Mutating a nanobody against prefoldin subunit 5

The target is prefoldin subunit 5 from Neoptera: MATISSAPTPGAQQIDVMKLNLSQLARLKRQLDEELNVFQDSLQTLKMVQRKFVESGESVEKIKPETKGKNILVPLTGSMYVPGTIQNTESVIIDIGTGYYVQKDIDGAKDYFTRKTKFVTEQMEKIQSMAMEKSKIRDGICQVIEVKMQAQGNAQKASTS

The starting nanobody, numbered sequentially along its chain: QVQLVESGGGSVQAGGSLRLSCAASGNTRGIFGMGWFRQGPGKEREGVASINTNNGSTYYTDSVKGRFTISQDNAKNTIYLQMNSLKPEDTAMYFCAGSTMITTPPLNPEDVAYWGRGTQVTVSS

Backbone model:
Amino acid sequence: MATISSAPTPGAQQIDVMKLNLSQLARLKRQLDEELNVFQDSLQTLKMVQRKFVESGESVEKIKPETKGKNILVPLTGSMYVPGTIQNTESVIIDIGTGYYVQKDIDGAKDYFTRKTKFVTEQMEKIQSMAMEKSKIRDGICQVIEVKMQAQGNAQKASTS
Amino acid sequence: QVQLVESGGGSVQAGGSLRLSCAASGNTRGIFGMGWFRQGPGKEREGVASINTNNGSTYYTDSVKGRFTISQDNAKNTIYLQMNSLKPEDTAMYFCAGSTMITTPPLNPEDVAYWGRGTQVTVSS
Repeated sequence: MATISSAPTPGAQQIDVMKLNLSQLARLKRQLDEELNVFQDSLQTLKMVQRKFVESGESVEKIKPETKGKNILVPLTGSMYVPGTIQNTESVIIDIGTGYYVQKDIDGAKDYFTRKTKFVTEQMEKIQSMAMEKSKIRDGICQVIEVKMQAQGNAQKASTS
Repeated sequence: QVQLVESGGGSVQAGGSLRLSCAASGNTRGIFGMGWFRQGPGKEREGVASINTNNGSTYYTDSVKGRFTISQDNAKNTIYLQMNSLKPEDTAMYFCAGSTMITTPPLNPEDVAYWGRGTQVTVSS
């Protein structure tokens, strides 16, 4: 640690794709493809969660004083329902995960689902941004691979006359 | 196989403004960073501003912070340097630079893969 550069290089991790050989480029492309697949799987999961929060919020908004006493079908299994009525329109019980439930009034429930929807949407946007950046890098690597393969093919043709 | 073409240089009085443009053509997908360097009379070429073309992160040398702004047009493979409050010390040949490094665009001439021909900026008192 005795030498200090007088002109520090910006950035933390520096990979120059033009200096990589075809084997190294192929490996890097494979790693990026795997990371992009993980991002896509995560986005699919978050989209399902987001949809559930949005639908829950919409359902809470439909609960009004005149909803009291309305007929509904209560599922006992996926294949069997019994008729029932809505007796309480002033509060709901929310499954907040991991086996815990919380009671909230209608305004509190609306706020809960709005906040949860916003949080999941923000996480999705972060992942989409990271996936887009990785996809652009992958596309650049693909172009460098193509250029280097063309150059090698031309050199082989010249040497085999 | 990448060409960088600068435009927008010229002469202005101190306090004035200029906007430089640099268009990249050819095999540009392997360019992950672009930026501007300048070389004054009798001086070494120095980094001025750079941008990561994938995520938009920008970097500036201290002498231009607050006065110069680098930006990009995502669709045109073009970067710009808006130069405000120009000083005679800013007089230099300005070069567009392209980098094949994945991370932060370089401010070091050694890390530049492609250079433009340069455009002259002259700031008079």

Every structure and binding outcome here comes from prediction, and none has been measured.

It would seem that T100->D + L107->Y + D111->W leaves predicted affinity far lower, with no reliable placement on the target. In CDR3, binder T100 originally hydrogen-bonds to target D16, pairs backbones with V17 and rests against M18. Aspartate there may repel D16, though the other mutations, at positions with little or no contact, could contribute.

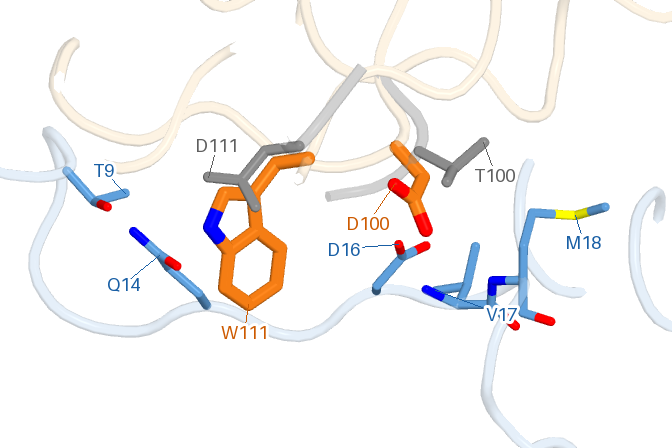
T100->D and D111->W overlaid on the starting pose near target Q14, D16, V17 and M18, with old side chains gray, new ones orange and target residues blue. Here and below, any dashes link polar atoms that lie close in one sampled model; the discussion ignores those that don't recur across predictions.

The G30->K + D111->T + Y114->R variant's engagement likely fades sharply, and no dependable complex emerges. Binder G30 only grazes target V17, G140, Q143 and V144, while D111 and Y114 brush target Q14 and M18. Lysine may suit that largely nonpolar patch poorly, but its effect is not isolated.

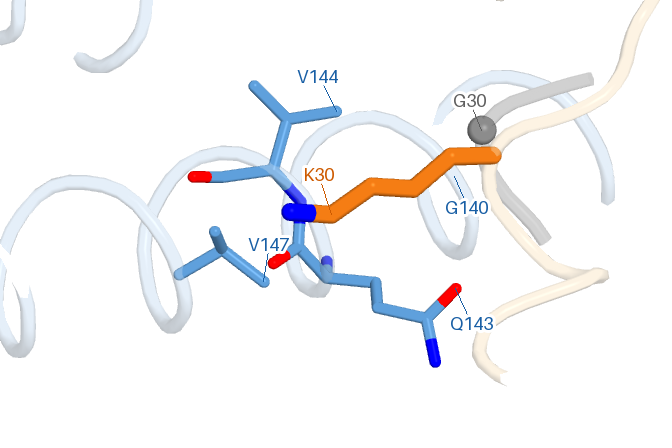
G30->K overlaid on the starting pose beside target G140, Q143, V144 and V147.

Consider G30->M. Relative to the starting design, predicted affinity is raised, and this becomes the current lead. The pose shifts, and the CDR1 methionine lies against target M18 and V144 while its backbone hydrogen-bonds to Q143. A flexible, nonpolar side chain plausibly fills space that glycine leaves empty.

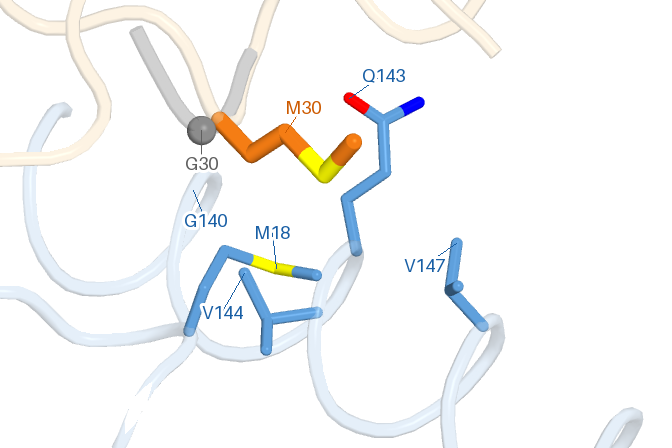
G30->M among target M18, G140, Q143, V144 and V147.

With N27->K + N54->R + I102->L, modelled engagement is greatly reduced and the pose becomes uncertain. In the current lead, binder N27 touches target Q143, N54 meets K136, and I102 pairs backbones with I15 while contacting V17 and I137. Arginine could repel K136, or leucine's different branching could spoil the fit.

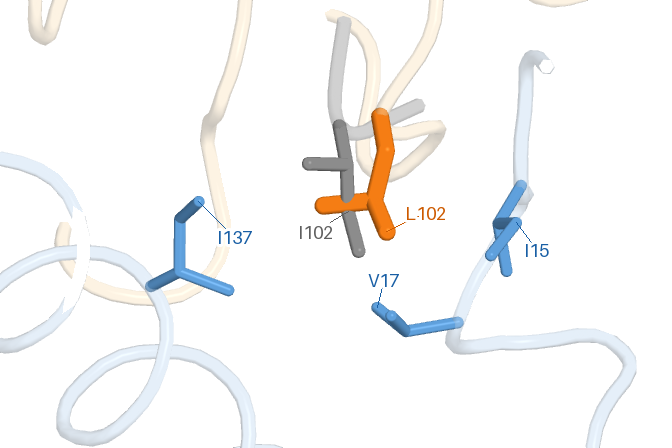
I102->L overlaid on the lead's pose beside target I15, V17 and I137.

N54->Y + N55->H + T100->V is predicted to leave a much weaker binder, without a settled pose. Binder N54 and N55 in CDR2 normally meet target K136 and E133. Valine resembles threonine in shape but has no hydroxyl to offer target D16, one possible cause among the three mutations.

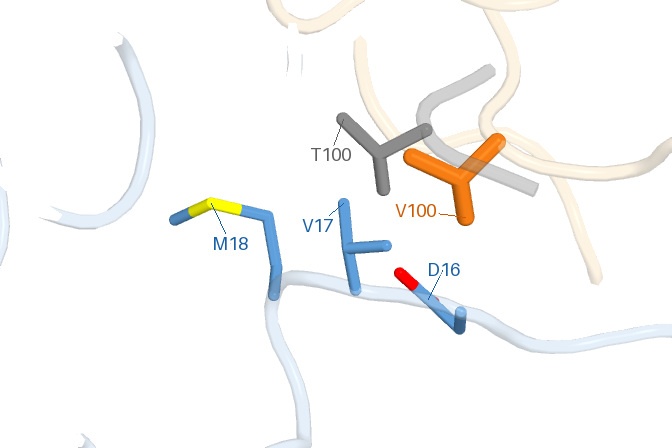
T100->V overlaid on the lead's pose beside target D16, V17 and M18.

The binder bearing N27->E + M30->L + T100->K falls far behind the current lead in the predictions, which cannot place it reliably. These positions normally contact target Q143, V144 and the D16 to M18 stretch. Lysine might complement D16 in charge yet be too long for this spot, though the CDR1 mutations could equally be responsible.

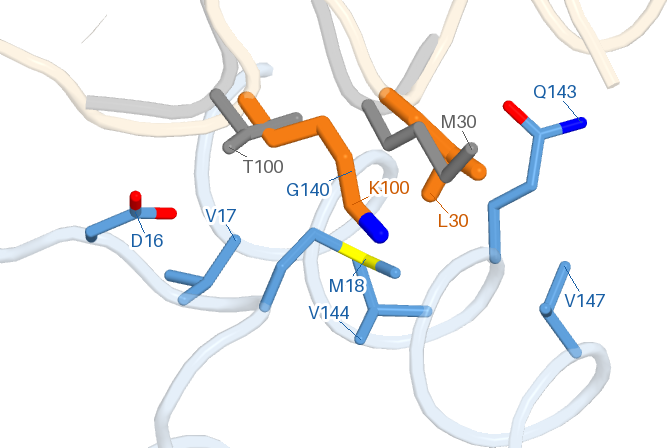
T100->K and M30->L overlaid on the lead's pose near target D16, M18, Q143 and V144.

N27->S + F32->W + T53->F would seem to leave computed affinity far lower, with no convincing complex. Binder F32 nestles against target V17, I137 and G140, while N27 touches Q143 and T53 skims K136. Two enlarged side chains may crowd the target's helical surface.

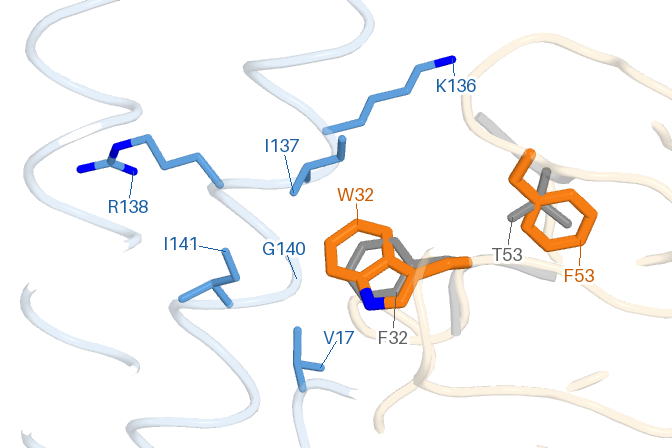
F32->W and T53->F overlaid on the lead's pose near target V17, K136, I137 and G140.

The N54->D variant's engagement likely collapses, leaving no trustworthy pose. Binder N54 lies against target K136 and makes a backbone hydrogen bond with it. Aspartate has almost the same shape, so its charge is the likely problem: repulsion from nearby target E133 may outweigh any attraction to K136.

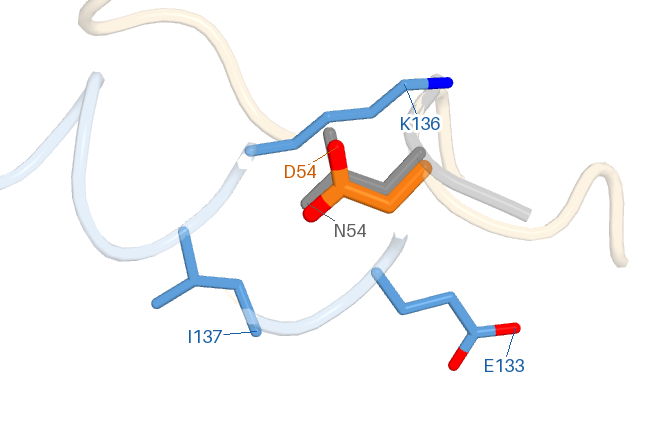
N54->D overlaid on the lead's pose beside target E133, K136 and I137.

Consider T100->Y. Predicted affinity is lowered drastically, and the binder finds no clear position. This mutation alone is enough to upset the arrangement with target D16, V17 and M18. Together with the other replacements here, it suggests a site that needs threonine's small size as well as its hydroxyl.

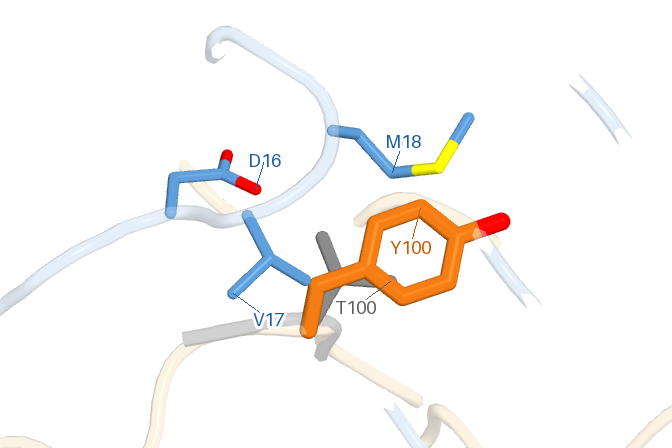
T100->Y overlaid on the lead's pose beside target D16, V17 and M18.

Under T28->L + R29->N + T53->S, modelled engagement drops far below the current lead's, with no credible pose. Binder R29 rests on target Q143 and shares a backbone hydrogen bond with it, whereas T28 and T53 only graze the target. Shortening R29 may cost packing, but the contacts do not identify the cause.

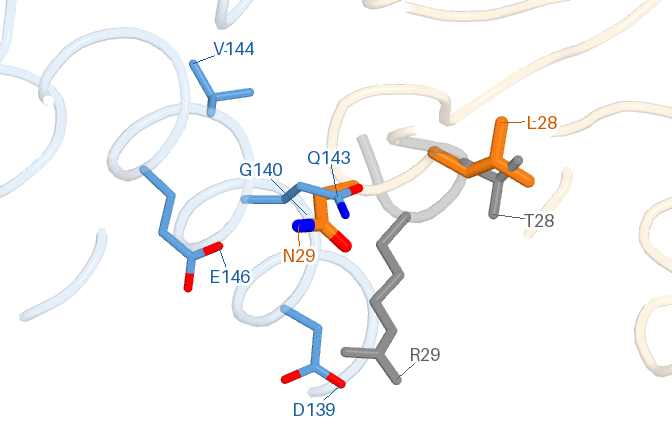
R29->N and T28->L overlaid on the lead's pose near target D139, G140 and Q143.

N54->Y + T103->G + T104->L gives a stronger predicted binder, and all three mutations join M30 in the current lead. Binder Y54 loses the backbone hydrogen bond to target K136 but spreads across E133, K136 and I137. G103 gives up a hydrogen bond to target Q13, L104 gains contact with Q14, and M30 now reaches V147.

Broader packing may outweigh the lost bonds, although no mutation can take the credit alone. Since tyrosine is accepted here, the earlier trouble with it more likely comes from N55->H or T100->V.

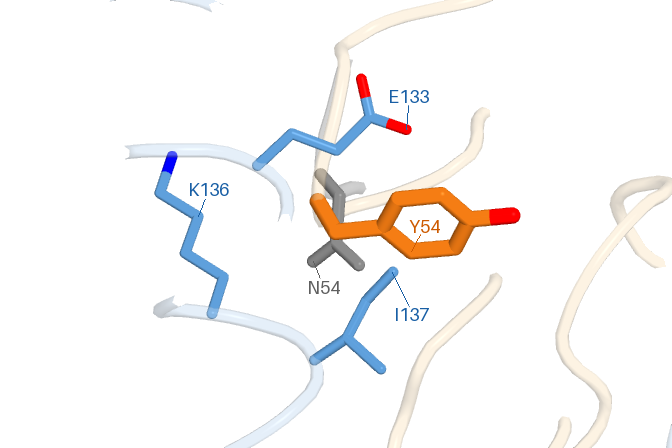
N54->Y against target E133, K136 and I137.

The binder bearing T28->S + F32->R + Y54->L is expected to underperform the current lead badly, and its pose is unresolved. Binder T28 normally makes a backbone hydrogen bond with target Q143, and Y54 covers E133, K136 and I137. The main suspect is arginine, which brings charge to the nonpolar patch under F32.

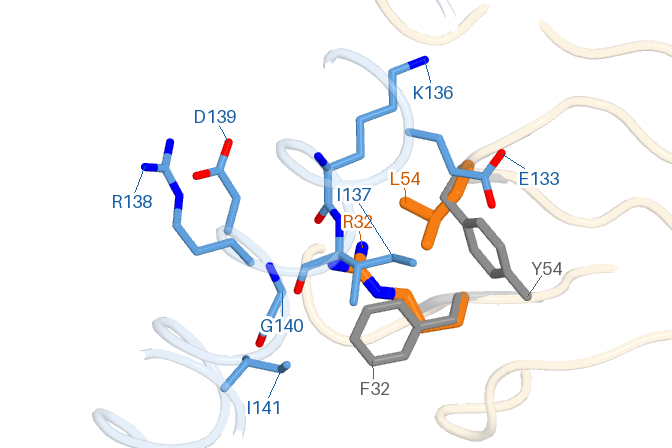
F32->R and Y54->L overlaid on the lead's pose near target E133, K136, I137 and G140.

It would seem that R29->K + Y54->P + L104->K leaves predicted affinity about where it was, so the current lead stays. Each replacement keeps its predecessor's target partners: D139 and Q143 for K29, E133, K136 and I137 for P54, and Q14 for K104. Binder N55 gains a hydrogen bond to target E133, while M30 loses V147. Position 54 apparently need not be aromatic.

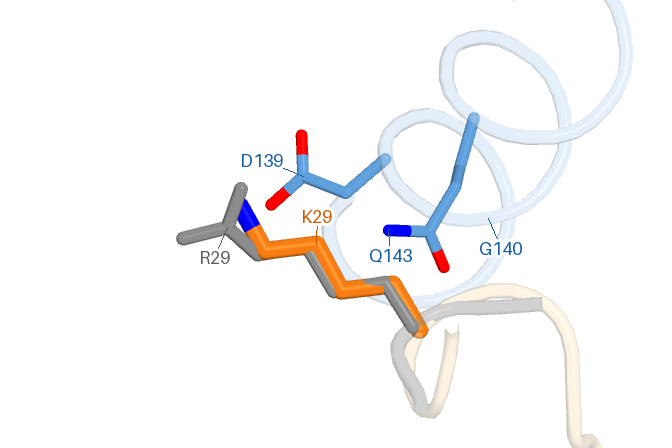
R29->K beside target D139, G140 and Q143.

With R29->K alone, engagement likely remains steady, and the mutation is not kept. Lysine preserves the packing against target D139 and Q143 and the backbone hydrogen bond to Q143. Either long, positive side chain seems to suit this spot beside an aspartate.

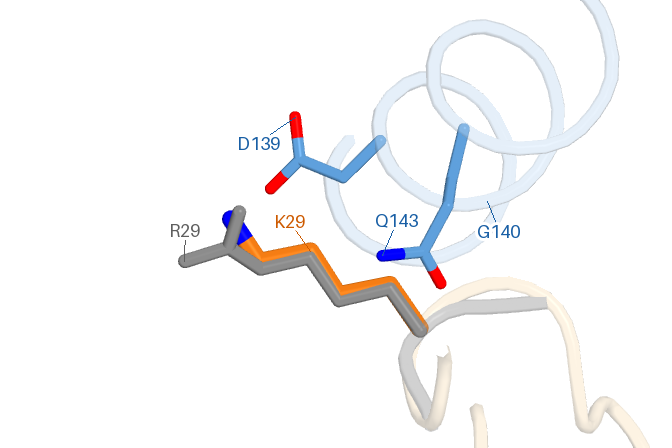
The single mutation R29->K near target D139, G140 and Q143.

Consider G33->N + Y54->N + M101->W. Predicted affinity is lowered relative to the current lead. Binder W101 keeps methionine's contacts with target Q14 and D16, adding I15 and a hydrogen bond to D16, and N55 gains one to E133. However, N54 touches only K136, and position 33 still makes no steady contact. Lost coverage of target E133 and I137 at position 54 may outweigh the gains, though N33 or W101 could carry costs too.

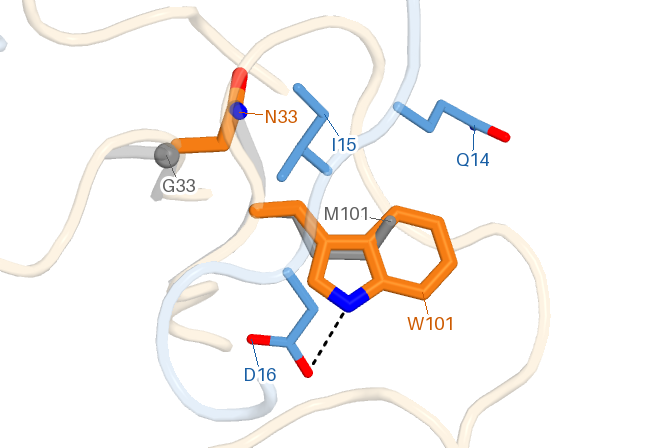
M101->W and G33->N, with target Q14, I15 and D16.

Under T28->D, modelled engagement is comparable to that of the current lead, which is retained. The hydrogen bond to target Q143 persists, probably because it uses the binder's backbone and depends little on the side chain.

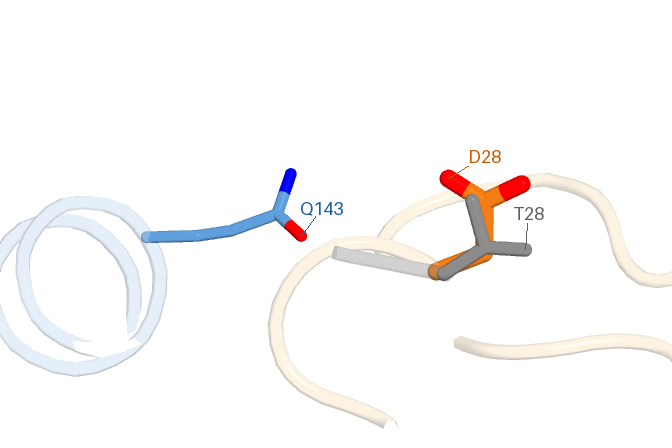
T28->D beside target Q143.

L104->H leaves an about equally good predicted binder and is not adopted. Histidine rests on target Q14 as leucine and lysine do, suggesting that this loop contact accepts varied chemistry.

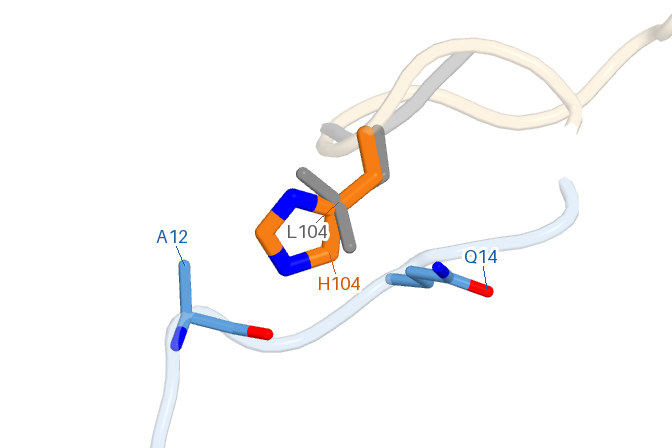
L104->H near target A12 and Q14.

The best design overall carries G30->M + N54->Y + T103->G + T104->L. It is predicted to bind far better than the starting nanobody, with moderate confidence in its interface.

Its sequence is: QVQLVESGGGSVQAGGSLRLSCAASGNTRMIFGMGWFRQGPGKEREGVASINTYNGSTYYTDSVKGRFTISQDNAKNTIYLQMNSLKPEDTAMYFCAGSTMIGLPPLNPEDVAYWGRGTQVTVSS

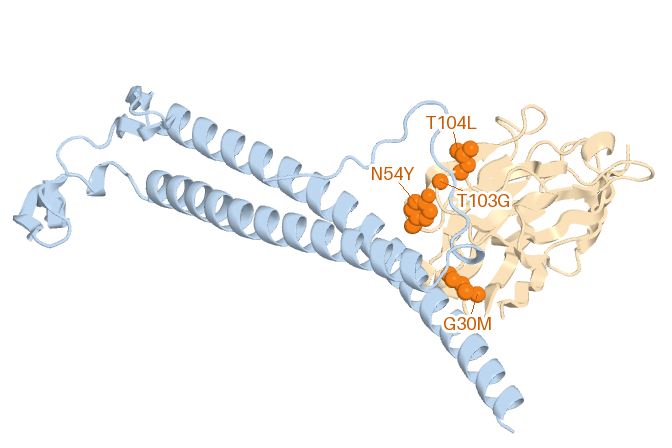
The final complex, with the target pale blue, the binder pale orange and side chains that differ from the start as orange spheres.

Against this target, the predictions favor a CDR3 that pairs backbones with target I15 and V17 through binder I102 and T100, with the small threonine also hydrogen-bonding to D16. On the helical surface they favor nonpolar packing: binder M30 against target V144 and V147, and F32 against V17, I137 and G140. Binder positions 28 to 30 add backbone hydrogen bonds to target Q143, and position 54 appears best served by an uncharged residue covering E133, K136 and I137, as tyrosine and proline do.

There is room for arginine or lysine at binder position 29, threonine or aspartate at 28, and leucine or histidine at 104. The clearest things to avoid are aspartate at 54 and tyrosine at 100. Other replacements of T100, any change to F32 or I102, and lysine or leucine at 30 also look risky, although they appear only alongside other mutations.